# Redesigning a minibinder for a GIY-YIG nuclease family protein

Our target was a GIY-YIG nuclease family protein: MAKEYFVISVNHTTRHNRYIILWAENDAGYCGRIEAAGRYAEDRILSHLRYYNSGCDTVAVPCEVLERFAEPVEKKFFDTEGGKWVINCRKNWLEILKHTICKPQHKPEPEYKGSRRKQEA

Our starting minibinder was: GEAERELERIIRAYIAQYSAAMEAAAAEVDEYDEESFLEFNAITERFIERILGAVRRFPGLSPAVKRRLSDYLFDRMREIFEEIEERFGQ

Structure prediction before any mutation:
């Protein structure tokens, strides 16, 4: 079986998000549900690592990694029901970062509830 | 061109609606607590889910343009949420 990857938006997932933001197929947008996320071929990811696995904006992980801990979307959370999401939390990010396709260009600094925030005057 | 300006107008309208929804919720808060954060979070995620679908389906624009406009959207929504948190000493 050819290995497929999800592309995770590091830069658009913030501490204010319950779930981790994913890329849709063909670089054509973002989504919060696994079922809407693009499944990228390994050779596509490897050919454009600075784009799909930059670390600061994106990381690419095997689909099975996220699928292991994806959870059903909470009822009545979205306007439409169904699907699965990946909770935006420290535990999930630690697992994600262990399984990126390779070491990202820049060190990822994911944000989730409880991560360090900038102090503001 | 014209398609980019149209999506930009749509995004700005969503940001305005998001701001209004967040302010309405903030007006009901006496003391900021975990339930307040979860309510603001739910509003934020519902608005993100709506607009992400619209941007994804919008015709005639390159992925680079869509991502640039999405960056603007995410930055503005983050700023609005943070401004509310600052108001409550968070």
């Amino acid at each position: 079986m050819a290995k497929e990857y999800f592309v995770i938006s590091v830069n658009h997932t913030t501490r204010h998000n319950r779930y981790i933001i994913l890329w849709a197929e063909n670089d054509a947008g973002y989504c919060g549900r696994i079922e809407a996320a693009g499944r990228y071929a390994e050779d596509r990811i490897l050919s454009h690592l600075r784009y799909y696995n930059s670390g600061c904006d994106t990381v690419a992980v095997p689909c099975e990694v996220l699928e292991r801990f994806a959870e059903p979307v909470e009822k009545k959370f979205f306007d439409t029901e169904g699907g699965k999401w990946v909770i935006n939390c420290r535990k999930n990010w630690l697992e994600i970062l262990k399984h990126t396709i390779c070491k990202p260009q820049h060190k990822p600094e994911p944000e989730y509830k409880g991560s360090r925030r900038k102090q503001e005057a | 061109g014209e398609a980019e300006r149209e999506l930009e107008r749509i995004i700005r309208a969503y940001i305005a609606q998001y701001s209004a929804a967040m302010e309405a919720a903030a007006a009901e808060v006496d003391e900021y607590d975990e339930e307040s954060f979860l309510e603001f979070n739910a509003i934020t995620e519902r608005f993100i889910e709506r607009i992400l679908g619209a941007v994804r389906r919008f015709p005639g624009l390159s992925p680079a343009v869509k991502r640039r406009l999405s960056d603007y959207l995410f930055d503005r929504m983050r700023e609005i949420f943070e401004e509310i948190e600052e108001r409550f000493g968070q």

All the structures and outcomes that follow were computed, so take them as plausible predictions that no experiment has checked.

## F37R

The first mutant carried F37R, on the binder's helix 2, where the phenylalanine rested against target H16 and K113. In the model, it looked like a worse binder than the starting design. The arginine found no lasting contact, probably because it gave up aromatic packing and brought positive charge near a target lysine. We kept F37.

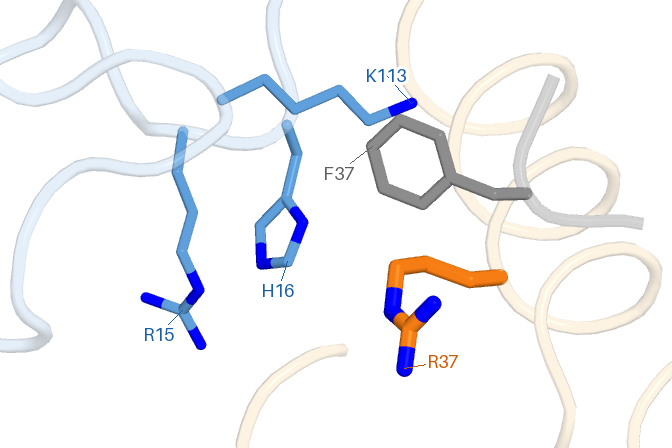
F37R near target R15, H16 and K113, with the old side chain in gray, the new one in orange and target residues in blue. Here and below, any dashes link polar atoms that lie close in one sampled model; the text follows the consensus of the predictions, so the two can differ.

## R67K

Next came R67K, on helix 3. The arginine lay against target W23, Y30 and Y51, and hydrogen-bonded to Y51 and the D27 backbone. The replacement was predicted to make the design bind better, and this mutant became the best design so far. The lysine kept only the packing on target W23, so the contacts did not explain the gain.

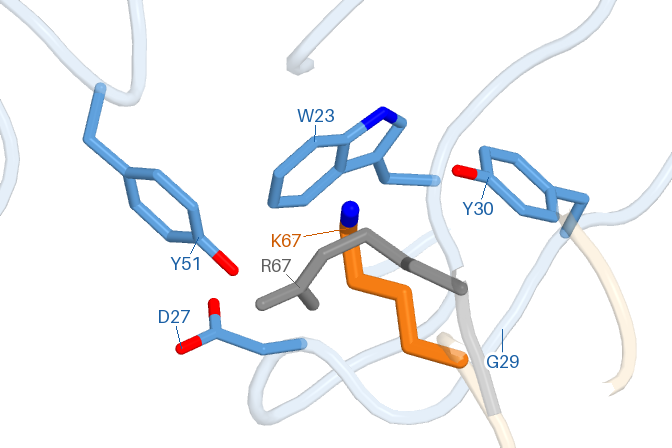
R67K among target W23, D27, Y30 and Y51.

## L38E+E45N

L38E+E45N changed two places on helix 2. L38 had no stable partner, while E45 packed against target N17, Y19 and F77 and hydrogen-bonded to Y19 and the R18 backbone. Introduced into the best design so far, the pair produced a predicted gain in binding, and both were carried forward.

E38 formed a salt bridge with target K113. N45 hydrogen-bonded to the backbone of target H16 and R18, bonded through its own backbone to Y19, and stayed against Y19 and F77. A neutral amide, which can donate hydrogen bonds, may have suited this loop better than a carboxylate, though either replacement could have contributed.

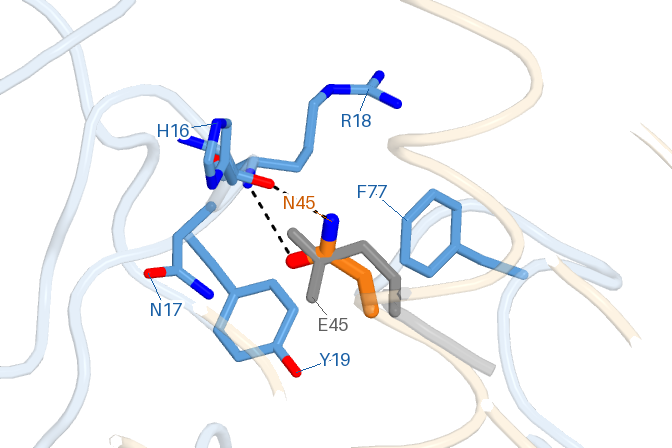
E45N beside target H16, N17, R18, Y19 and F77.

## L52Y+S70A

Now consider L52Y+S70A. L52, on helix 2, touched target Y30 and C31, and S70, on helix 3, also met Y30. Predicted affinity went down sharply, and we kept neither replacement. Both new residues retained those partners, but binder N45 and R56 lost hydrogen bonds to the target backbone, while N45 gained one to target N17. The bulky tyrosine may have shifted the fit, although the alanine could share the blame.

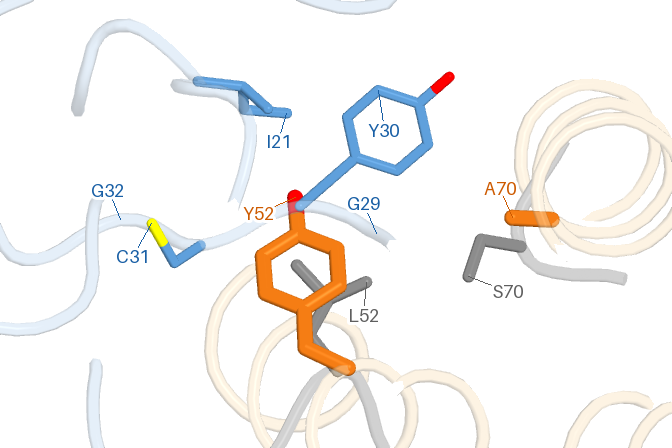
L52Y+S70A around target I21, Y30 and C31.

## L52P

L52P replaced that same leucine, the neighbor of target Y30 and C31. Binding probably deteriorated, according to the model, so L52 stayed. The proline reached only target C31, and binder R56 let go of target A24 and Y30. Proline lacks the backbone hydrogen that a helix relies on, so local distortion was a plausible cause.

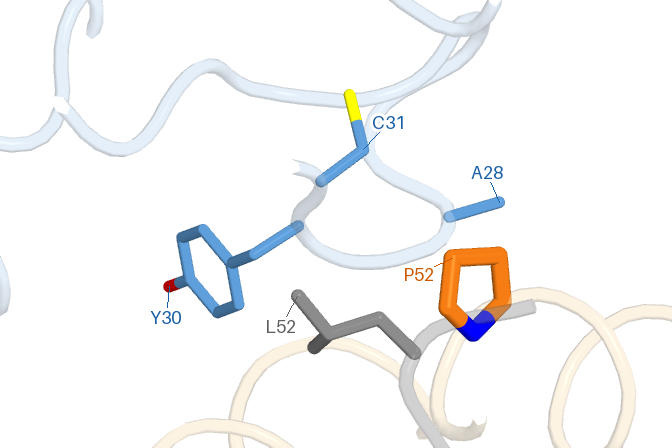
L52P near target A28, Y30 and C31, with the old binder laid onto the new pose.

## R46W

With R46W, we came to a helix 2 arginine that only grazed target F77, F78 and D79. The modelled interface bound about as before, and we stayed with R46. The tryptophan settled against target F77, as did binder A42, but this extra packing apparently offered little over the arginine.

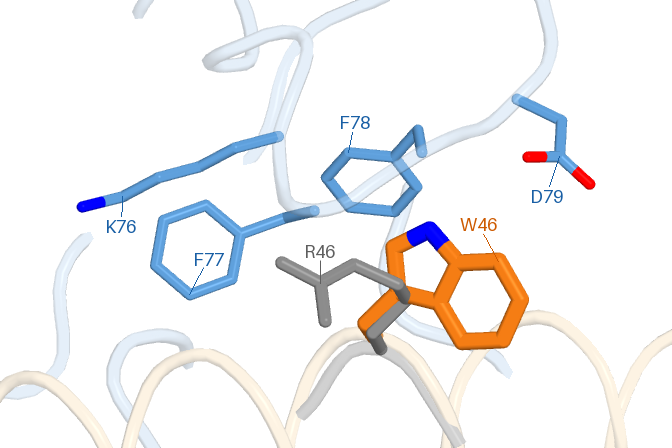
R46W beside target K76, F77, F78 and D79.

## R46Y+R56M

R46Y+R56M changed that lightly engaged arginine along with R56, farther down helix 2, which touched target A24 and hydrogen-bonded to the Y30 backbone. The mutant looked like a worse binder in the prediction and was set aside. Y46 merely brushed target D79. M56 still met target A24, but its side chain could not donate the hydrogen bond. That loss may have mattered, though neither replacement was tested alone.

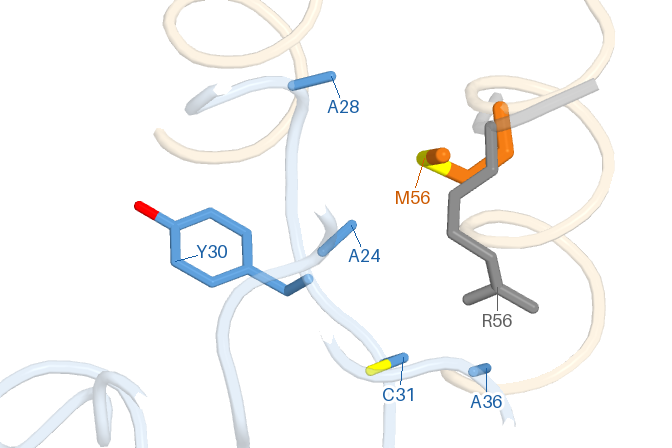
R56M near target A24, A28 and Y30.

## P63S

P63S altered a helix 3 proline that sat against target N26 and A28. The replacement was predicted to make little difference to binding, so P63 remained. The serine hydrogen-bonded to the backbone of target N26, while binder L52 moved from target Y30 and C31 to A24. Gains and losses may simply have cancelled.

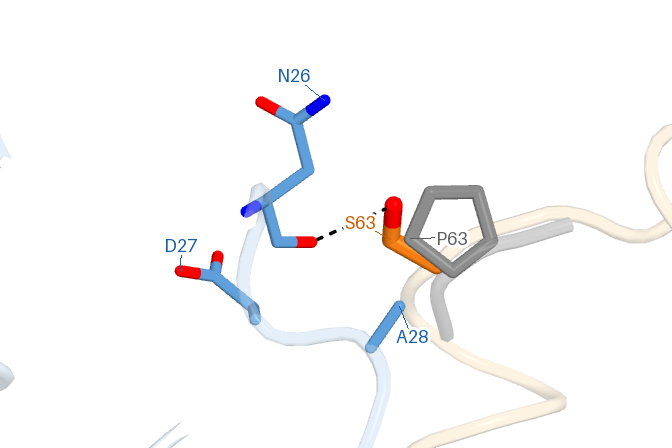
P63S beside target N26, D27 and A28.

## E49R+K67V

E49R+K67V involved both helices. E49, on helix 2, made a salt bridge with target R33 and touched F78, while K67 leaned on target W23 and Y30. Introduced into the best design so far, the pair produced a computed loss in binding and was dropped.

R49 packed against target F78 and W85 but placed its positive charge close to R33. V67 kept target Y30 and lost W23. Turning attraction into repulsion was a likely cost, though we could not separate it from the valine's effect.

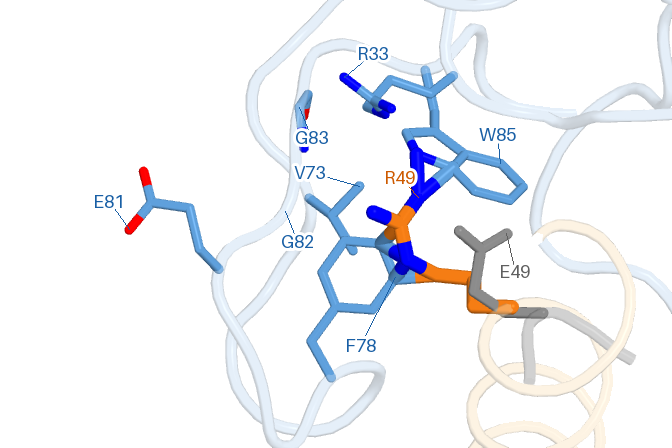
E49R near target R33, F78 and W85.

## N45E+E82Q

N45E+E82Q restored the original glutamate at 45 and changed another on helix 3. N45 had hydrogen-bonded to the backbone of target H16 and R18, whereas E82 hardly reached target H16. Predicted affinity fell steeply, and we kept N45 and E82.

E45 bonded to target N17, Y19 and the R18 backbone, but not the H16 backbone, and Q82 had no persistent contact. Since E82 had touched so little, my main suspect was the charge at 45, pressed against target Y19 and F77. A double mutant could not prove that.

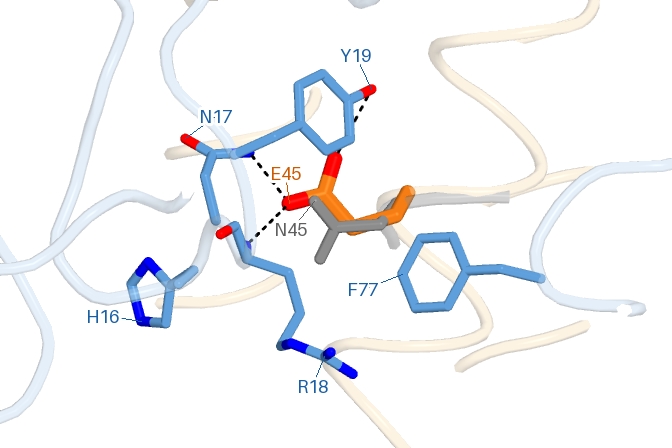
N45E among target H16, N17, R18, Y19 and F77.

## R50E+P63Y

Then came R50E+P63Y. R50, on helix 2, formed a salt bridge with target D79, and P63 rested on target N26 and A28. Binding probably deteriorated a great deal, by the model's account, and neither replacement survived.

E50 lost contact with the target, and Y63 lay against target W23 and Y51 instead. The binder shifted, and its E49 lost the salt bridge to target R33. Repulsion from target D79, the tyrosine's bulk, or both could have been responsible.

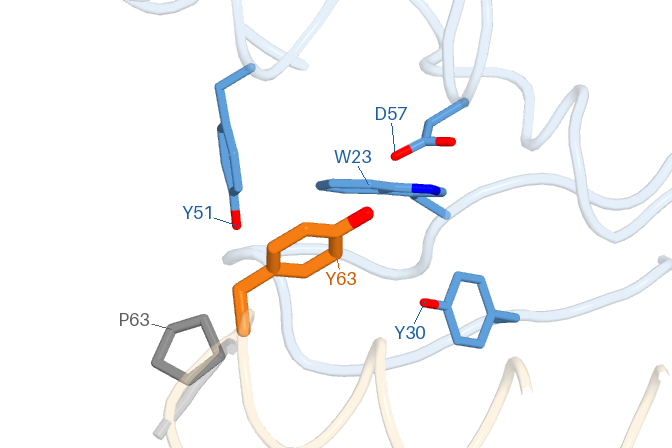
P63Y near target W23, Y30 and Y51, with the old binder laid onto the new pose.

## E38Q

E38Q removed the charge from the glutamate paired with target K113. The computed interface bound much the same, and E38 stayed. The glutamine scarcely touched that lysine, suggesting that the salt bridge was worth little and that E45N had supplied more of the earlier gain.

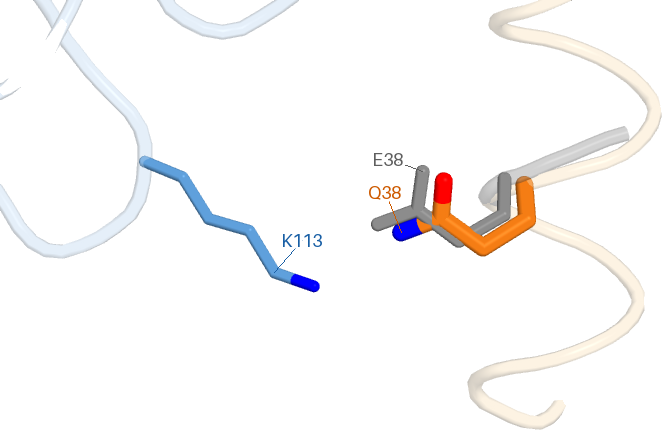
E38Q beside target K113.

## N45L

N45L took us back to the asparagine that bonded to the backbone of target H16 and R18 and touched Y19 and F77. In the model, this mutant looked like neither a better nor a worse binder, so we retained N45. The leucine gave up the hydrogen bonds and nestled against target R18, Y19, F77 and W85. Nonpolar packing apparently compensated, which fitted the idea that being uncharged mattered most here.

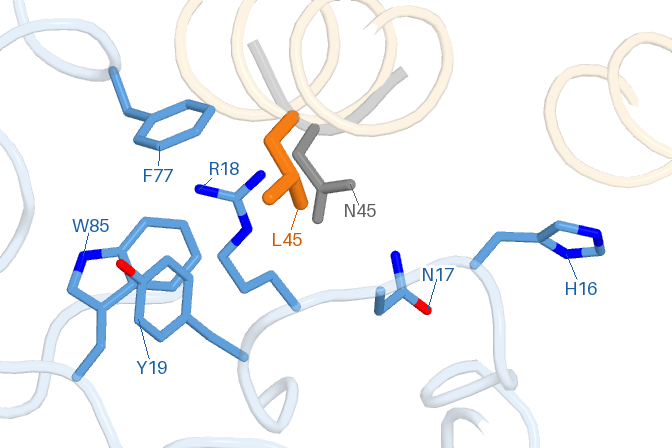
N45L among target R18, Y19, F77 and W85.

## R56Y

R56Y exchanged the arginine that met target A24 and the Y30 backbone. The prediction had the design binding about equally well, and R56 was kept. The tyrosine lay against target A24 and A28 and hydrogen-bonded to E25. The bond to target Y30 therefore seemed dispensable, at least when other contacts took its place.

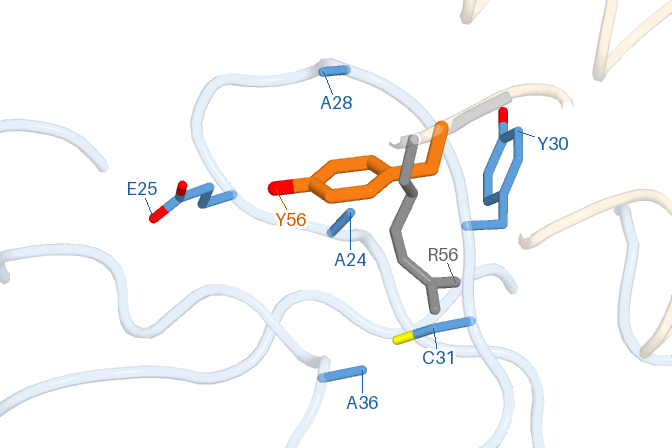
R56Y near target A24, E25, A28 and Y30.

## N41L

N41L changed a helix 2 asparagine that touched target H16 and hydrogen-bonded to its backbone. Introduced into the best design so far, it produced a predicted gain in binding, and we carried it forward. The leucine packed against target H16 and R18, although the hydrogen bond went and binder F37 lost touch with H16. Covering the nonpolar parts of those target residues, perhaps aided by leucine's preference for helices, probably outweighed the losses.

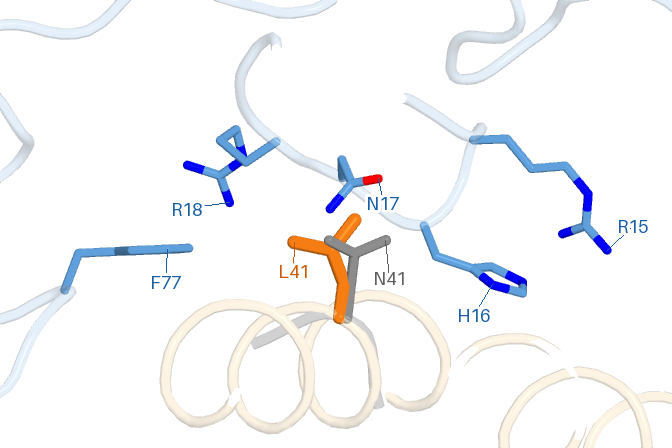
N41L beside target H16, N17 and R18.

## A42D+E82R

A42D+E82R replaced two marginal residues: A42, on helix 2, just brushed target F77, and E82 just brushed target H16. Predicted affinity stayed about the same, and neither replacement was adopted. D42 touched target F77 and formed a salt bridge with R18, but binder R46 lost its bridge to target D79, possibly an even trade. R82 only skimmed target H16 and E111.

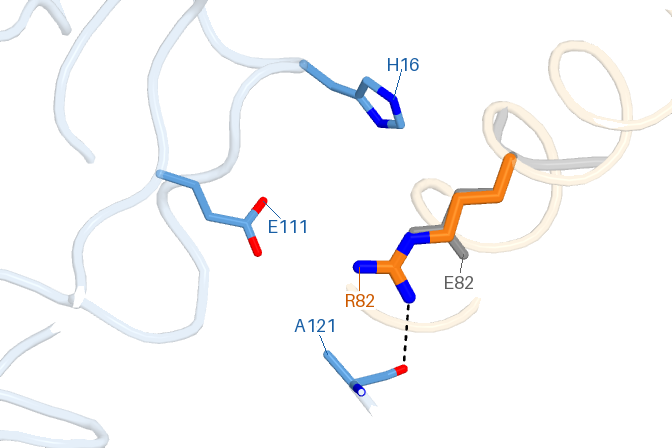
E82R near target H16 and E111.

## R46W+E49Q

R46W+E49Q revisited helix 2. In the best design so far, R46 now hydrogen-bonded to the backbone of target K76 and F77, touched F78 and paired with D79. E49 paired with target R33 and touched F78. The model indicated that binding probably persisted unchanged, and we kept neither replacement.

W46 lay against target F78 and D79, Q49 stayed on F78, and binder L41 gained contact with target N17 and F77. Packing may have made up for the lost salt bridges.

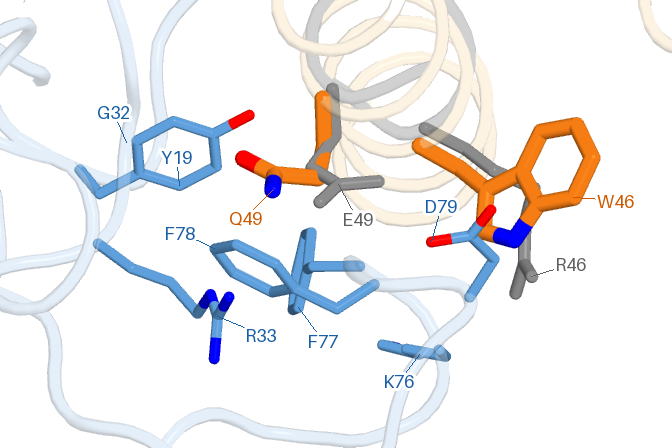
R46W+E49Q around target R33, F77, F78 and D79.

## L38E+N41L+E45N+R67K

The best design overall carried L38E+N41L+E45N+R67K. It was predicted to bind far better than the start, with a confidently modelled interface.

Its sequence was: GEAERELERIIRAYIAQYSAAMEAAAAEVDEYDEESFEEFLAITNRFIERILGAVRRFPGLSPAVKKRLSDYLFDRMREIFEEIEERFGQ

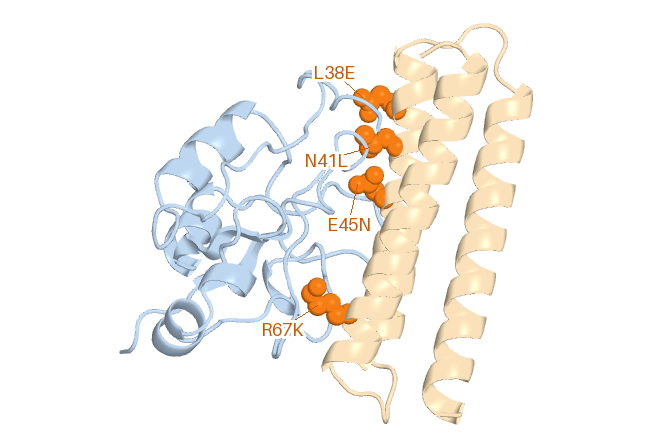
The whole final complex, with the target in pale blue, the binder in pale orange and the side chains changed by L38E+N41L+E45N+R67K as orange spheres.

So what did this target want? Along binder helix 2, facing the target's H16 to Y19 loop and F77, the predictions favored uncharged side chains: phenylalanine at 37, leucine at 41, and asparagine or leucine at 45. Near target W23 and Y30, they favored leucine at binder position 52 and lysine over arginine at 67. Binder D71, F74, F81 and E85 also lined the interface but were never varied.

Binder E38, R46, E49 and R50 met opposite charges on the target, though neutral replacements were tolerated at the first three. Tyrosine at 56 and serine at 63, both able to hydrogen-bond, were tolerated too.

The predictions disfavored arginine at 37 and proline at 52. With less certainty, because the evidence came from double mutants, they also argued against glutamate at 45, reversed charges at 49 and 50, tyrosine at 52 or 63, methionine at 56 and valine at 67.